Researcher: An arginine stands out among the largely nonpolar residues of this site on a SWIM-type domain-containing protein from an unclassified Coemansia.

The target sequence is: MEHVHQHLNEIVRDLYRQNAQTQTPAEQEQVAPGMADLYALLGRAHTEAAMQLVDHGVTCLASSGRLLFRVASSSTPDSDTSYCLLPGRFCSTCARQPGAGVGGAPCIHITAVLVAAAQSKCLVEEVPAEELASALFTIT

The starting minibinder, 77 residues long, is: LNQIDMDIEGHDFLVVYQDDGYGNAEVKVIVFDIPLPPGIPNVIRFYVKASDDPALLRRRARREARRRILEFLAELQ

In silico complex, binder last:
């Protein structure tokens, strides 16, 4: 049952490696082999939902090397923004649900952040240290 | 907002704290650069006694945060 966490780590590592090896526009348009493994591990519905979040945009709020990921909901513009931390795999929305963290399977928001970060798809926004600290206090 | 940057055993921690209005201050220590096993939270939460003296409150938060961080790191081994 803990194999999901270990397999996910291996897939994410492969996605980082595959992204680093992408050299041409044709290669950039190919689906990375690690994505097929992600579909197999987490299922089609989960992975497709996460990829929709990636396509809507994942922002990385940065301050002095600290990173806080912001994931906008695809269904409503202002309703549910999720914040995620790596490598600890925290999600502000899903941490409040019963059974959070059990079994090692990520929520779709953490999955989206993992994919976006590995594939260099995050929009980086530098913010003041006080703004990052205030957000972190609120969401945790 | 009250914040303290701490580097403990080579790891980056952010301590943020705020008076809760009930005689205590809520302290949250956020863990940034450690991969955590499933079910291990990335925030350490606790309370310290509040004070009208900001320097005393900061000292309480820092001292207890350091102790809790060392316990957290020991449990990860």
């Amino acid at each position: 049952m803990e194999h999901v966490h270990q397999h996910l780590n291996e897939i994410v590592r492969d996605l980082y490696r595959q992204n680093a090896q992408t050299q041409t526009p044709a290669e950039q348009e190919q689906v990375a082999p690690g994505m097929a493994d992600l579909y197999a591990l987490l299922g089609r519905a989960h992975t497709e939902a996460a990829m929709q979040l990636v396509d809507h945009g994942v922002t990385c709020l940065a301050s002095s090397g600290r990173l806080l990921f912001r994931v906008a909901s695809s269904s409503t513009p202002d309703s549910d923004t999720s914040y995620c931390l790596l490598p600890g795999r925290f999600c502000s929305t899903c941490a409040r649900q019963p059974g959070a963290g059990v079994g090692g399977a990520p929520c779709i928001h953490i999955t989206a952040v993992l994919v976006a970060a590995a594939q260099s798809k995050c929009l980086v926004e530098e913010v003041p240290a006080e703004e990052l600290a205030s957000a972190l206090f609120t969401i945790t | 907002l009250n914040q303290i940057d701490m580097d403990i055993e080579g790891h980056d921690f952010l301590v943020v704290y705020q008076d809760d209005g009930y005689g205590n201050a809520e302290v949250k220590v956020i863990v940034f650069d450690i991969p955590l096993p499933p079910g291990i939270p990335n925030v350490i939460r606790f309370y310290v006694k509040a004070s009208d003296d900001p320097a005393l409150l900061r000292r309480r938060a820092r001292r207890e945060a350091r102790r809790r961080i060392l316990e957290f790191l020991a449990e990860l081994q």

Modeller: Every structure and outcome here is computed, reflecting how a model judges each mutant's interface, and none is measured. Each mutant is compared with the parent sequence, meaning the best design so far.

Researcher: What happens with valine 16 to tyrosine, in the binder's second strand?

Modeller: The mutant is far less likely to bind, by the model. Val16 rests against the target's helical residues Ala133 and Phe137, whereas the mutant cannot be placed reliably. A large aromatic ring probably does not fit there.

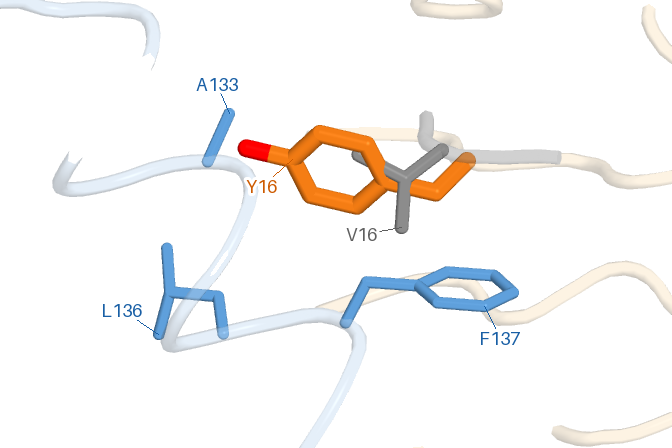
Valine 16 to tyrosine, with the old side chain gray, the new one orange, and target residues Ala133, Leu136 and Phe137 blue. Throughout, dashed lines are the polar contacts of just the one model drawn; the discussion ignores those that don't recur across predictions.

Researcher: And glutamine 3 to valine, in the first strand?

Modeller: It ranks far worse. Gln3 only grazes target Ala129, Glu130 and Ala133, yet with valine the model finds no convincing complex. Such light contacts do not explain so large a drop.

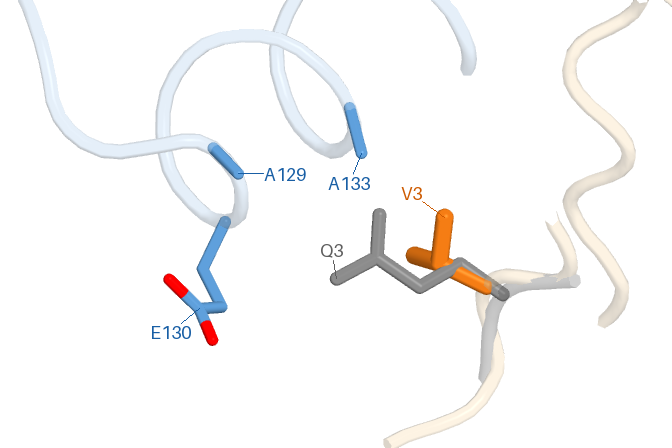
Glutamine 3 to valine, overlaid on the parent's pose, beside target Ala129, Glu130 and Ala133.

Researcher: What about leucine 14 to aspartate, in the second strand?

Modeller: That is predicted to destabilize the complex severely. Leu14 lies against target Arg66 and Ala133, and the mutant has no dependable binding position. Aspartate might seem a natural partner for arginine, but it likely puts a charge where nonpolar packing is needed.

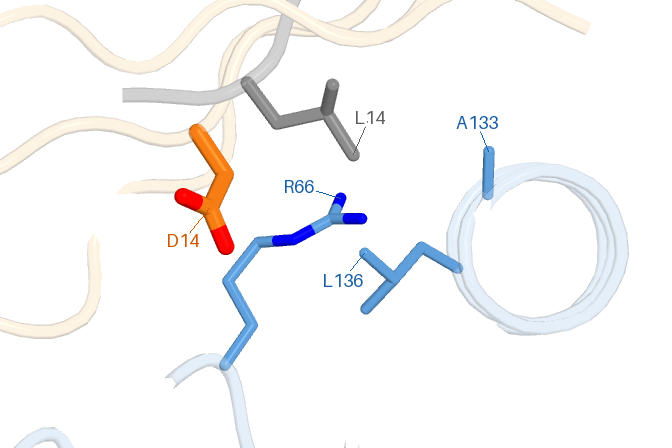
Leucine 14 to aspartate, with target Arg66, Ala133 and Leu136.

Researcher: How do phenylalanine 32 to isoleucine and aspartate 33 to glutamine fare together, in the loop after the third strand?

Modeller: They are expected to reduce affinity. Phe32 reaches target Arg66 and Leu136, while isoleucine keeps only Arg66. Position 33 stays peripheral, brushing target Pro87 and now Gly65. Binder Leu36 takes over from Pro35 against Pro87, and binder Leu1 loses target Phe137. Losing the ring's reach may matter, but neither replacement is tested alone.

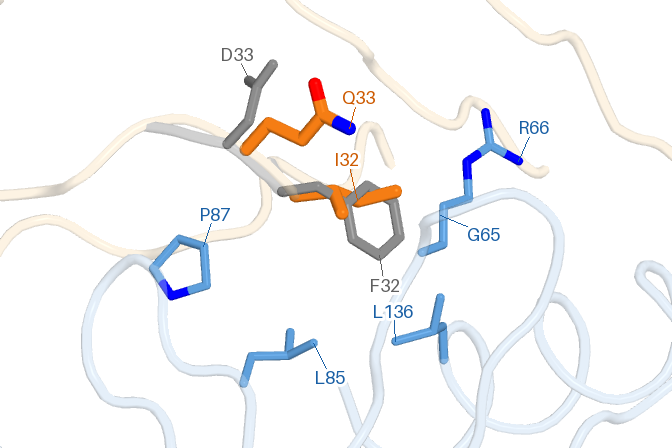
Phenylalanine 32 to isoleucine and aspartate 33 to glutamine, with target Gly65, Arg66, Leu85, Pro87 and Leu136.

Researcher: Further along that loop, what does leucine 36 to lysine do?

Modeller: It ranks worse. Leu36 covers target Gly88, whereas lysine merely skims target His5. Glycine leaves its backbone accessible, and a nonpolar side chain probably settles there better than a flexible, charged one.

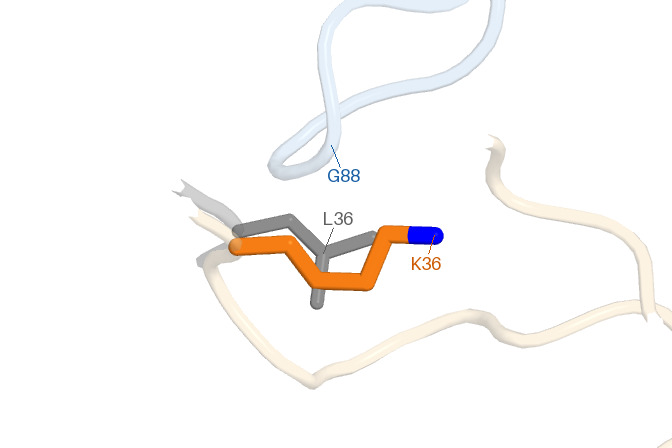
Leucine 36 to lysine, near target Gly88.

Researcher: Consider aspartate 5 to glutamate with lysine 28 to arginine, in the first and third strands.

Modeller: By the model, this mutant is less likely to bind. Glu5 keeps the salt bridge to target Arg66 and adds packing. Arg28 preserves lysine's contacts with target Phe137 and Thr140, adding a hydrogen bond to Thr140. However, binder Pro35 and Asn42 lose target Pro87 and Phe90, respectively. The longer side chains may shift the binder at its loop's expense.

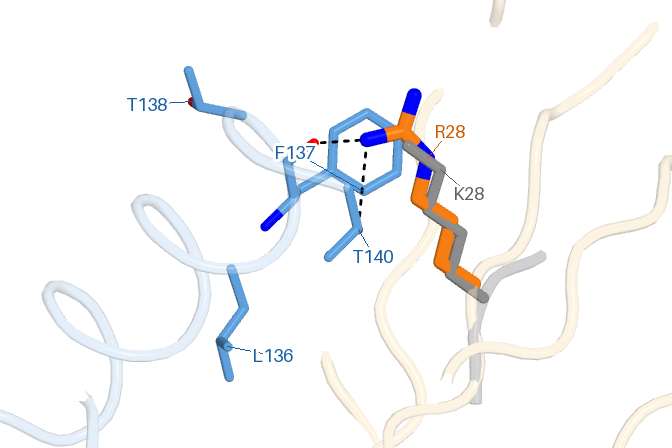
Lysine 28 to arginine, with target Leu136, Phe137, Thr138 and Thr140.

Researcher: And leucine 1 to tyrosine, at the binder's N-terminus?

Modeller: The replacement is predicted to destabilize the complex. Leu1 touches target Ala133, Ser134 and Phe137. Tyrosine gives up Ala133, and binder Pro35 comes away from target Pro87. The hydroxyl-bearing ring may sit less comfortably on this helix.

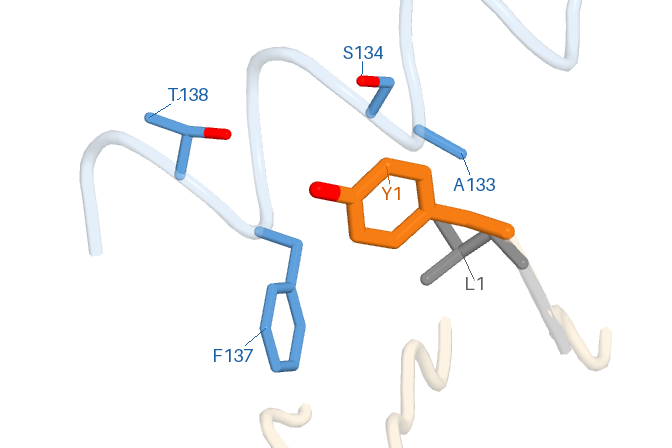
Leucine 1 to tyrosine, with target Ala133, Ser134, Phe137 and Thr138.

Researcher: What comes of glutamine 3 to histidine, paired with proline 35 to glutamate in the loop?

Modeller: The pair ranks better, and this mutant becomes the parent sequence. His3 packs against target Ala133, which glutamine only grazes. Glu35 trades proline's contact with target Pro87 for a hydrogen bond to target Asn9. Closer packing, the new polar contact or both could be responsible.

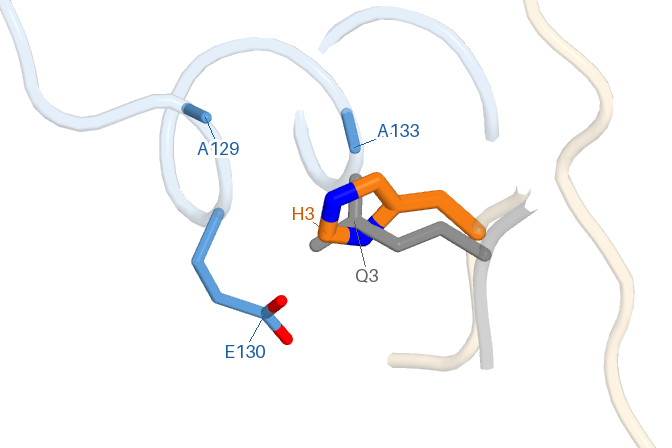
Glutamine 3 to histidine, with target Ala129, Glu130 and Ala133.

Researcher: How about isoleucine 30 to phenylalanine, in the third strand?

Modeller: It is expected to enhance affinity and is carried forward. Isoleucine meets target Leu136, while phenylalanine spans Leu85, Leu136 and Thr140, apparently filling a broad, mostly nonpolar patch. Binder Val43 loses Thr140, but binder Lys28 gains a hydrogen bond to it. Binder Asn42 now touches Leu85 and hydrogen-bonds to the backbone of target Gly88.

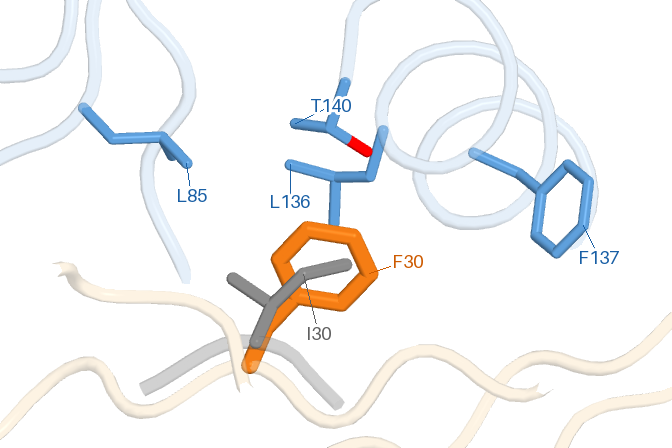
Isoleucine 30 to phenylalanine, with target Leu85, Leu136, Phe137 and Thr140.

Researcher: What follows from aspartate 12 to glutamate, in the second strand, plus lysine 28 to asparagine?

Modeller: Binding becomes far less likely, by the model. In the parent sequence, Asp12 forms a salt bridge with target Arg66, and Lys28 hydrogen-bonds to the target backbone at Phe137 and Thr140. The mutant has no trustworthy placement. Asparagine may be too short, or glutamate may misalign the salt bridge, but their effects cannot be separated.

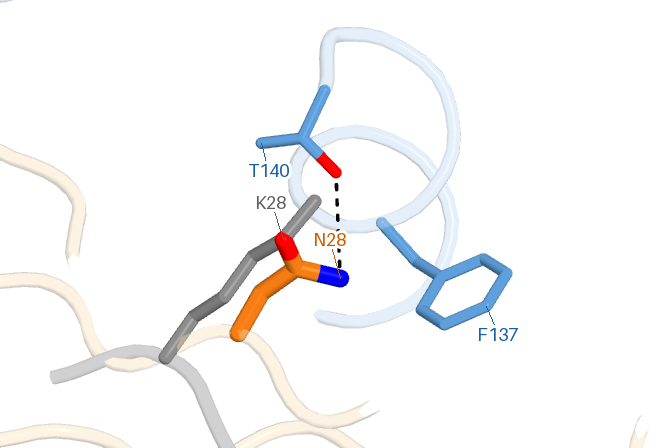
Lysine 28 to asparagine, with target Phe137 and Thr140.

Researcher: And asparagine 42 to proline, just before the fourth strand?

Modeller: Proline is predicted to stabilize the complex, so it joins the parent sequence. It gives up asparagine's hydrogen bond to target Gly88, but still lies against Leu85 and Gly88 and adds Phe90. Binder Glu35 also picks up target Pro87. The compact ring probably suits this nonpolar surface and may stiffen the binder's loop.

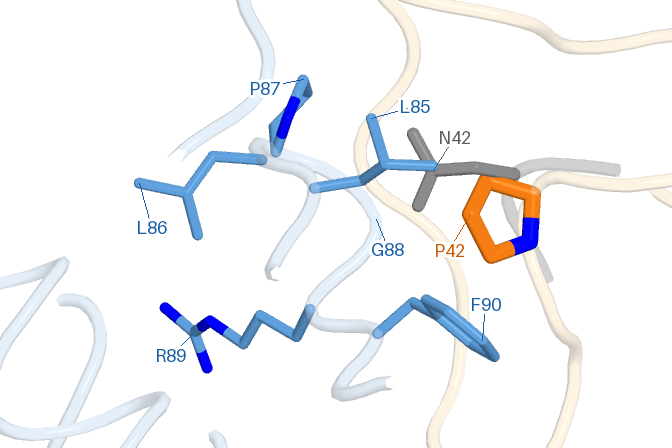
Asparagine 42 to proline, with target Leu85 through Phe90.

Researcher: What does leucine 14 to phenylalanine do alongside phenylalanine 30 to valine?

Modeller: That mutant ranks worse. Phe14 adds target Leu132 and Leu136 to Arg66 and Ala133, while Val30 touches target Leu85 and Leu136 but loses Thr140. Hydrogen bonds disappear between the binder's Phe13 backbone and Arg66, and between binder Lys28 and Thr140, although Lys28 gains one to the backbone of target Ile139. The added packing apparently does not make up for the losses.

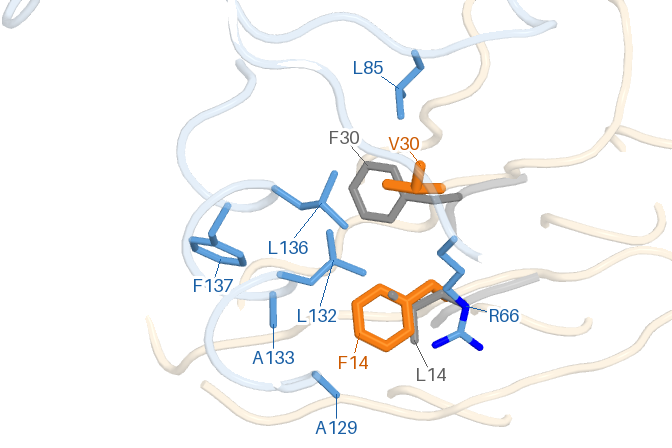
Leucine 14 to phenylalanine and phenylalanine 30 to valine, with target residues including Arg66, Leu85, Leu132, Ala133 and Leu136.

Researcher: And leucine 1 to phenylalanine with leucine 14 to valine?

Modeller: Predicted affinity is about unchanged, and the parent sequence stays. Phe1 adds target Ala133 to Ser134 and Phe137, while Val14 loses Ala133 and keeps Arg66. Binder Phe13 and Lys28 again lose their hydrogen bonds to Arg66 and Thr140, but binder His3, Lys28 and Phe30 gain target Ala129, Ile139 and Leu85, respectively. Gains and losses may cancel.

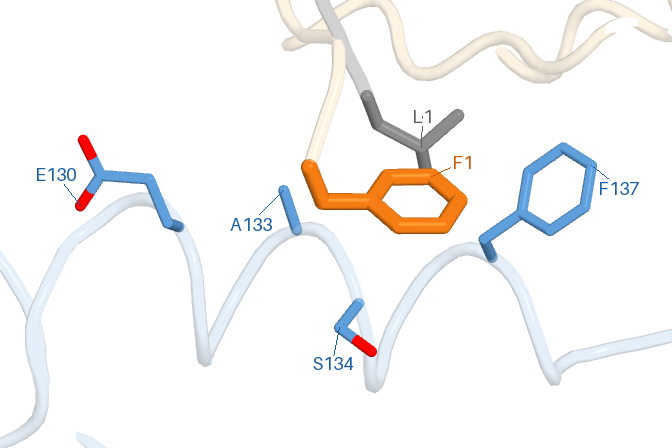
Leucine 1 to phenylalanine, with target Glu130, Ala133, Ser134 and Phe137.

Researcher: Back in the loop, what about isoleucine 34 to lysine and proline 42 to isoleucine?

Modeller: They are expected to reduce affinity sharply. Ile34 lightly brushes target Pro87 and Gly88, and Pro42 sits against target Leu85, Gly88 and Phe90, but neither new residue holds a consistent contact. Binder Glu35, Leu36 and Pro38 also lose packing, which suggests that the whole loop is disturbed.

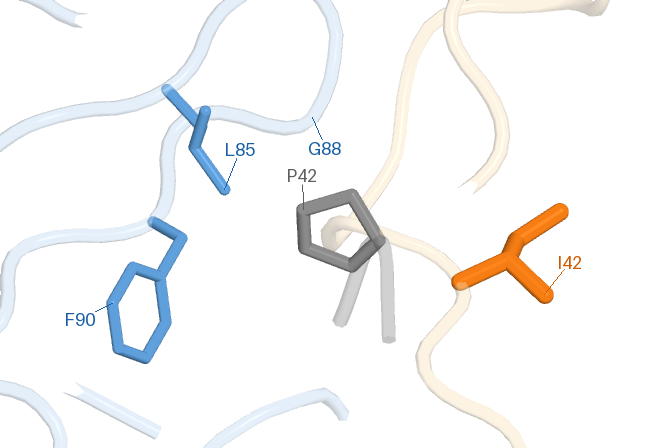
Proline 42 to isoleucine, with target Leu85, Gly88 and Phe90.

Researcher: How does lysine 28 to methionine fare with phenylalanine 30 to threonine?

Modeller: The combination is predicted to destabilize the complex. Methionine still rests on target Phe137 and Thr140 but cannot donate lysine's hydrogen bonds. Thr30 touches target Leu85 instead of Leu136 and Thr140. Binder Phe13 loses its backbone bond to target Arg66, though binder Pro41 and Val43 gain target Phe90. Either replacement could account for the decline.

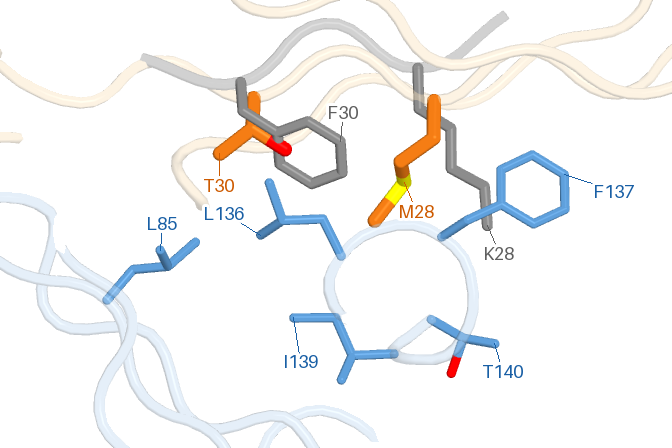
Lysine 28 to methionine and phenylalanine 30 to threonine, with target Leu85, Leu136, Phe137, Ile139 and Thr140.

Researcher: What about isoleucine 34 to threonine alone?

Modeller: It ranks worse. Isoleucine's faint contact with target Pro87 and Gly88 disappears. Despite some new packing elsewhere, binder Lys28, Glu35 and Pro38 lose theirs with target Thr140, Pro87 and His5, respectively. Ile34 may support the loop's shape, which would also fit the mutant with lysine here.

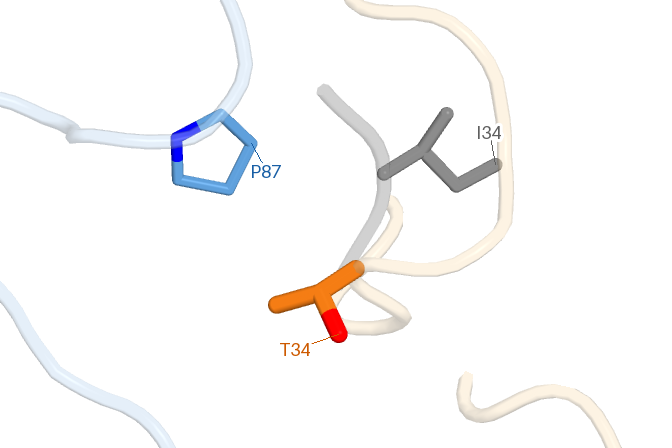
Isoleucine 34 to threonine, near target Pro87.

Researcher: And glutamate 26 to aspartate, in the third strand?

Modeller: The mutant is about as likely to bind, by the model, and is not kept. Both side chains lean on target Phe137, so the shorter one seems adequate, although binder Lys28 loses a hydrogen bond to target Thr140.

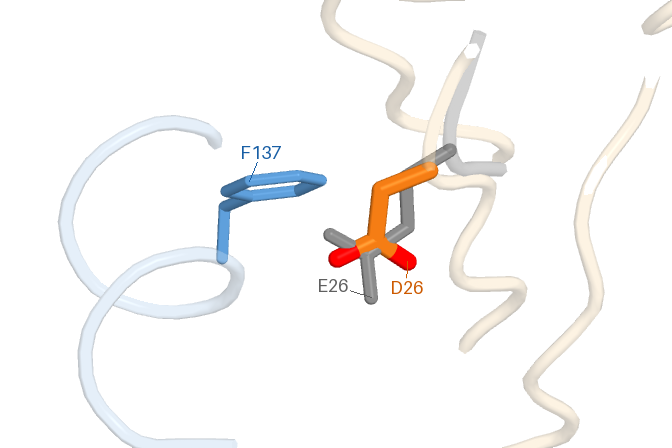
Glutamate 26 to aspartate, beside target Phe137.

Researcher: Which design is best overall?

Modeller: The one combining glutamine 3 to histidine, isoleucine 30 to phenylalanine, proline 35 to glutamate and asparagine 42 to proline. It ranks far better than the start, and its interface is predicted with confidence.

Its sequence is: LNHIDMDIEGHDFLVVYQDDGYGNAEVKVFVFDIELPPGIPPVIRFYVKASDDPALLRRRARREARRRILEFLAELQ

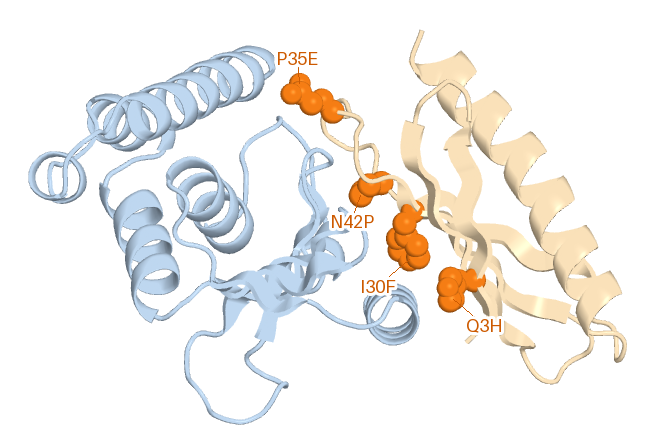
The final complex, with the target pale blue, the binder pale orange and side chains that differ from the start as orange spheres.

Researcher: So what does this target want from a binder?

Modeller: The predictions favor nonpolar side chains of the right size along the target's Ala133, Leu136 and Phe137: a small one at binder position 16, an aliphatic one at 14, and phenylalanine at 30 and probably 32. Binder Leu1 and His3 extend that surface. Around it, binder Asp5, Asp12 and the Phe13 backbone engage target Arg66, while binder Lys28 hydrogen-bonds to the target's C-terminal backbone. Against the target stretch from Leu85 to Phe90, the predictions favor binder Leu36 and Pro42, apparently supported by Ile34.

They disfavor tyrosine at binder positions 1 and 16, valine at 3, aspartate at 14, lysine at 36 and polar residues at 34. Every mutant that replaces Lys28 also ranks worse, though always with a second replacement, so lysine is the safer choice there.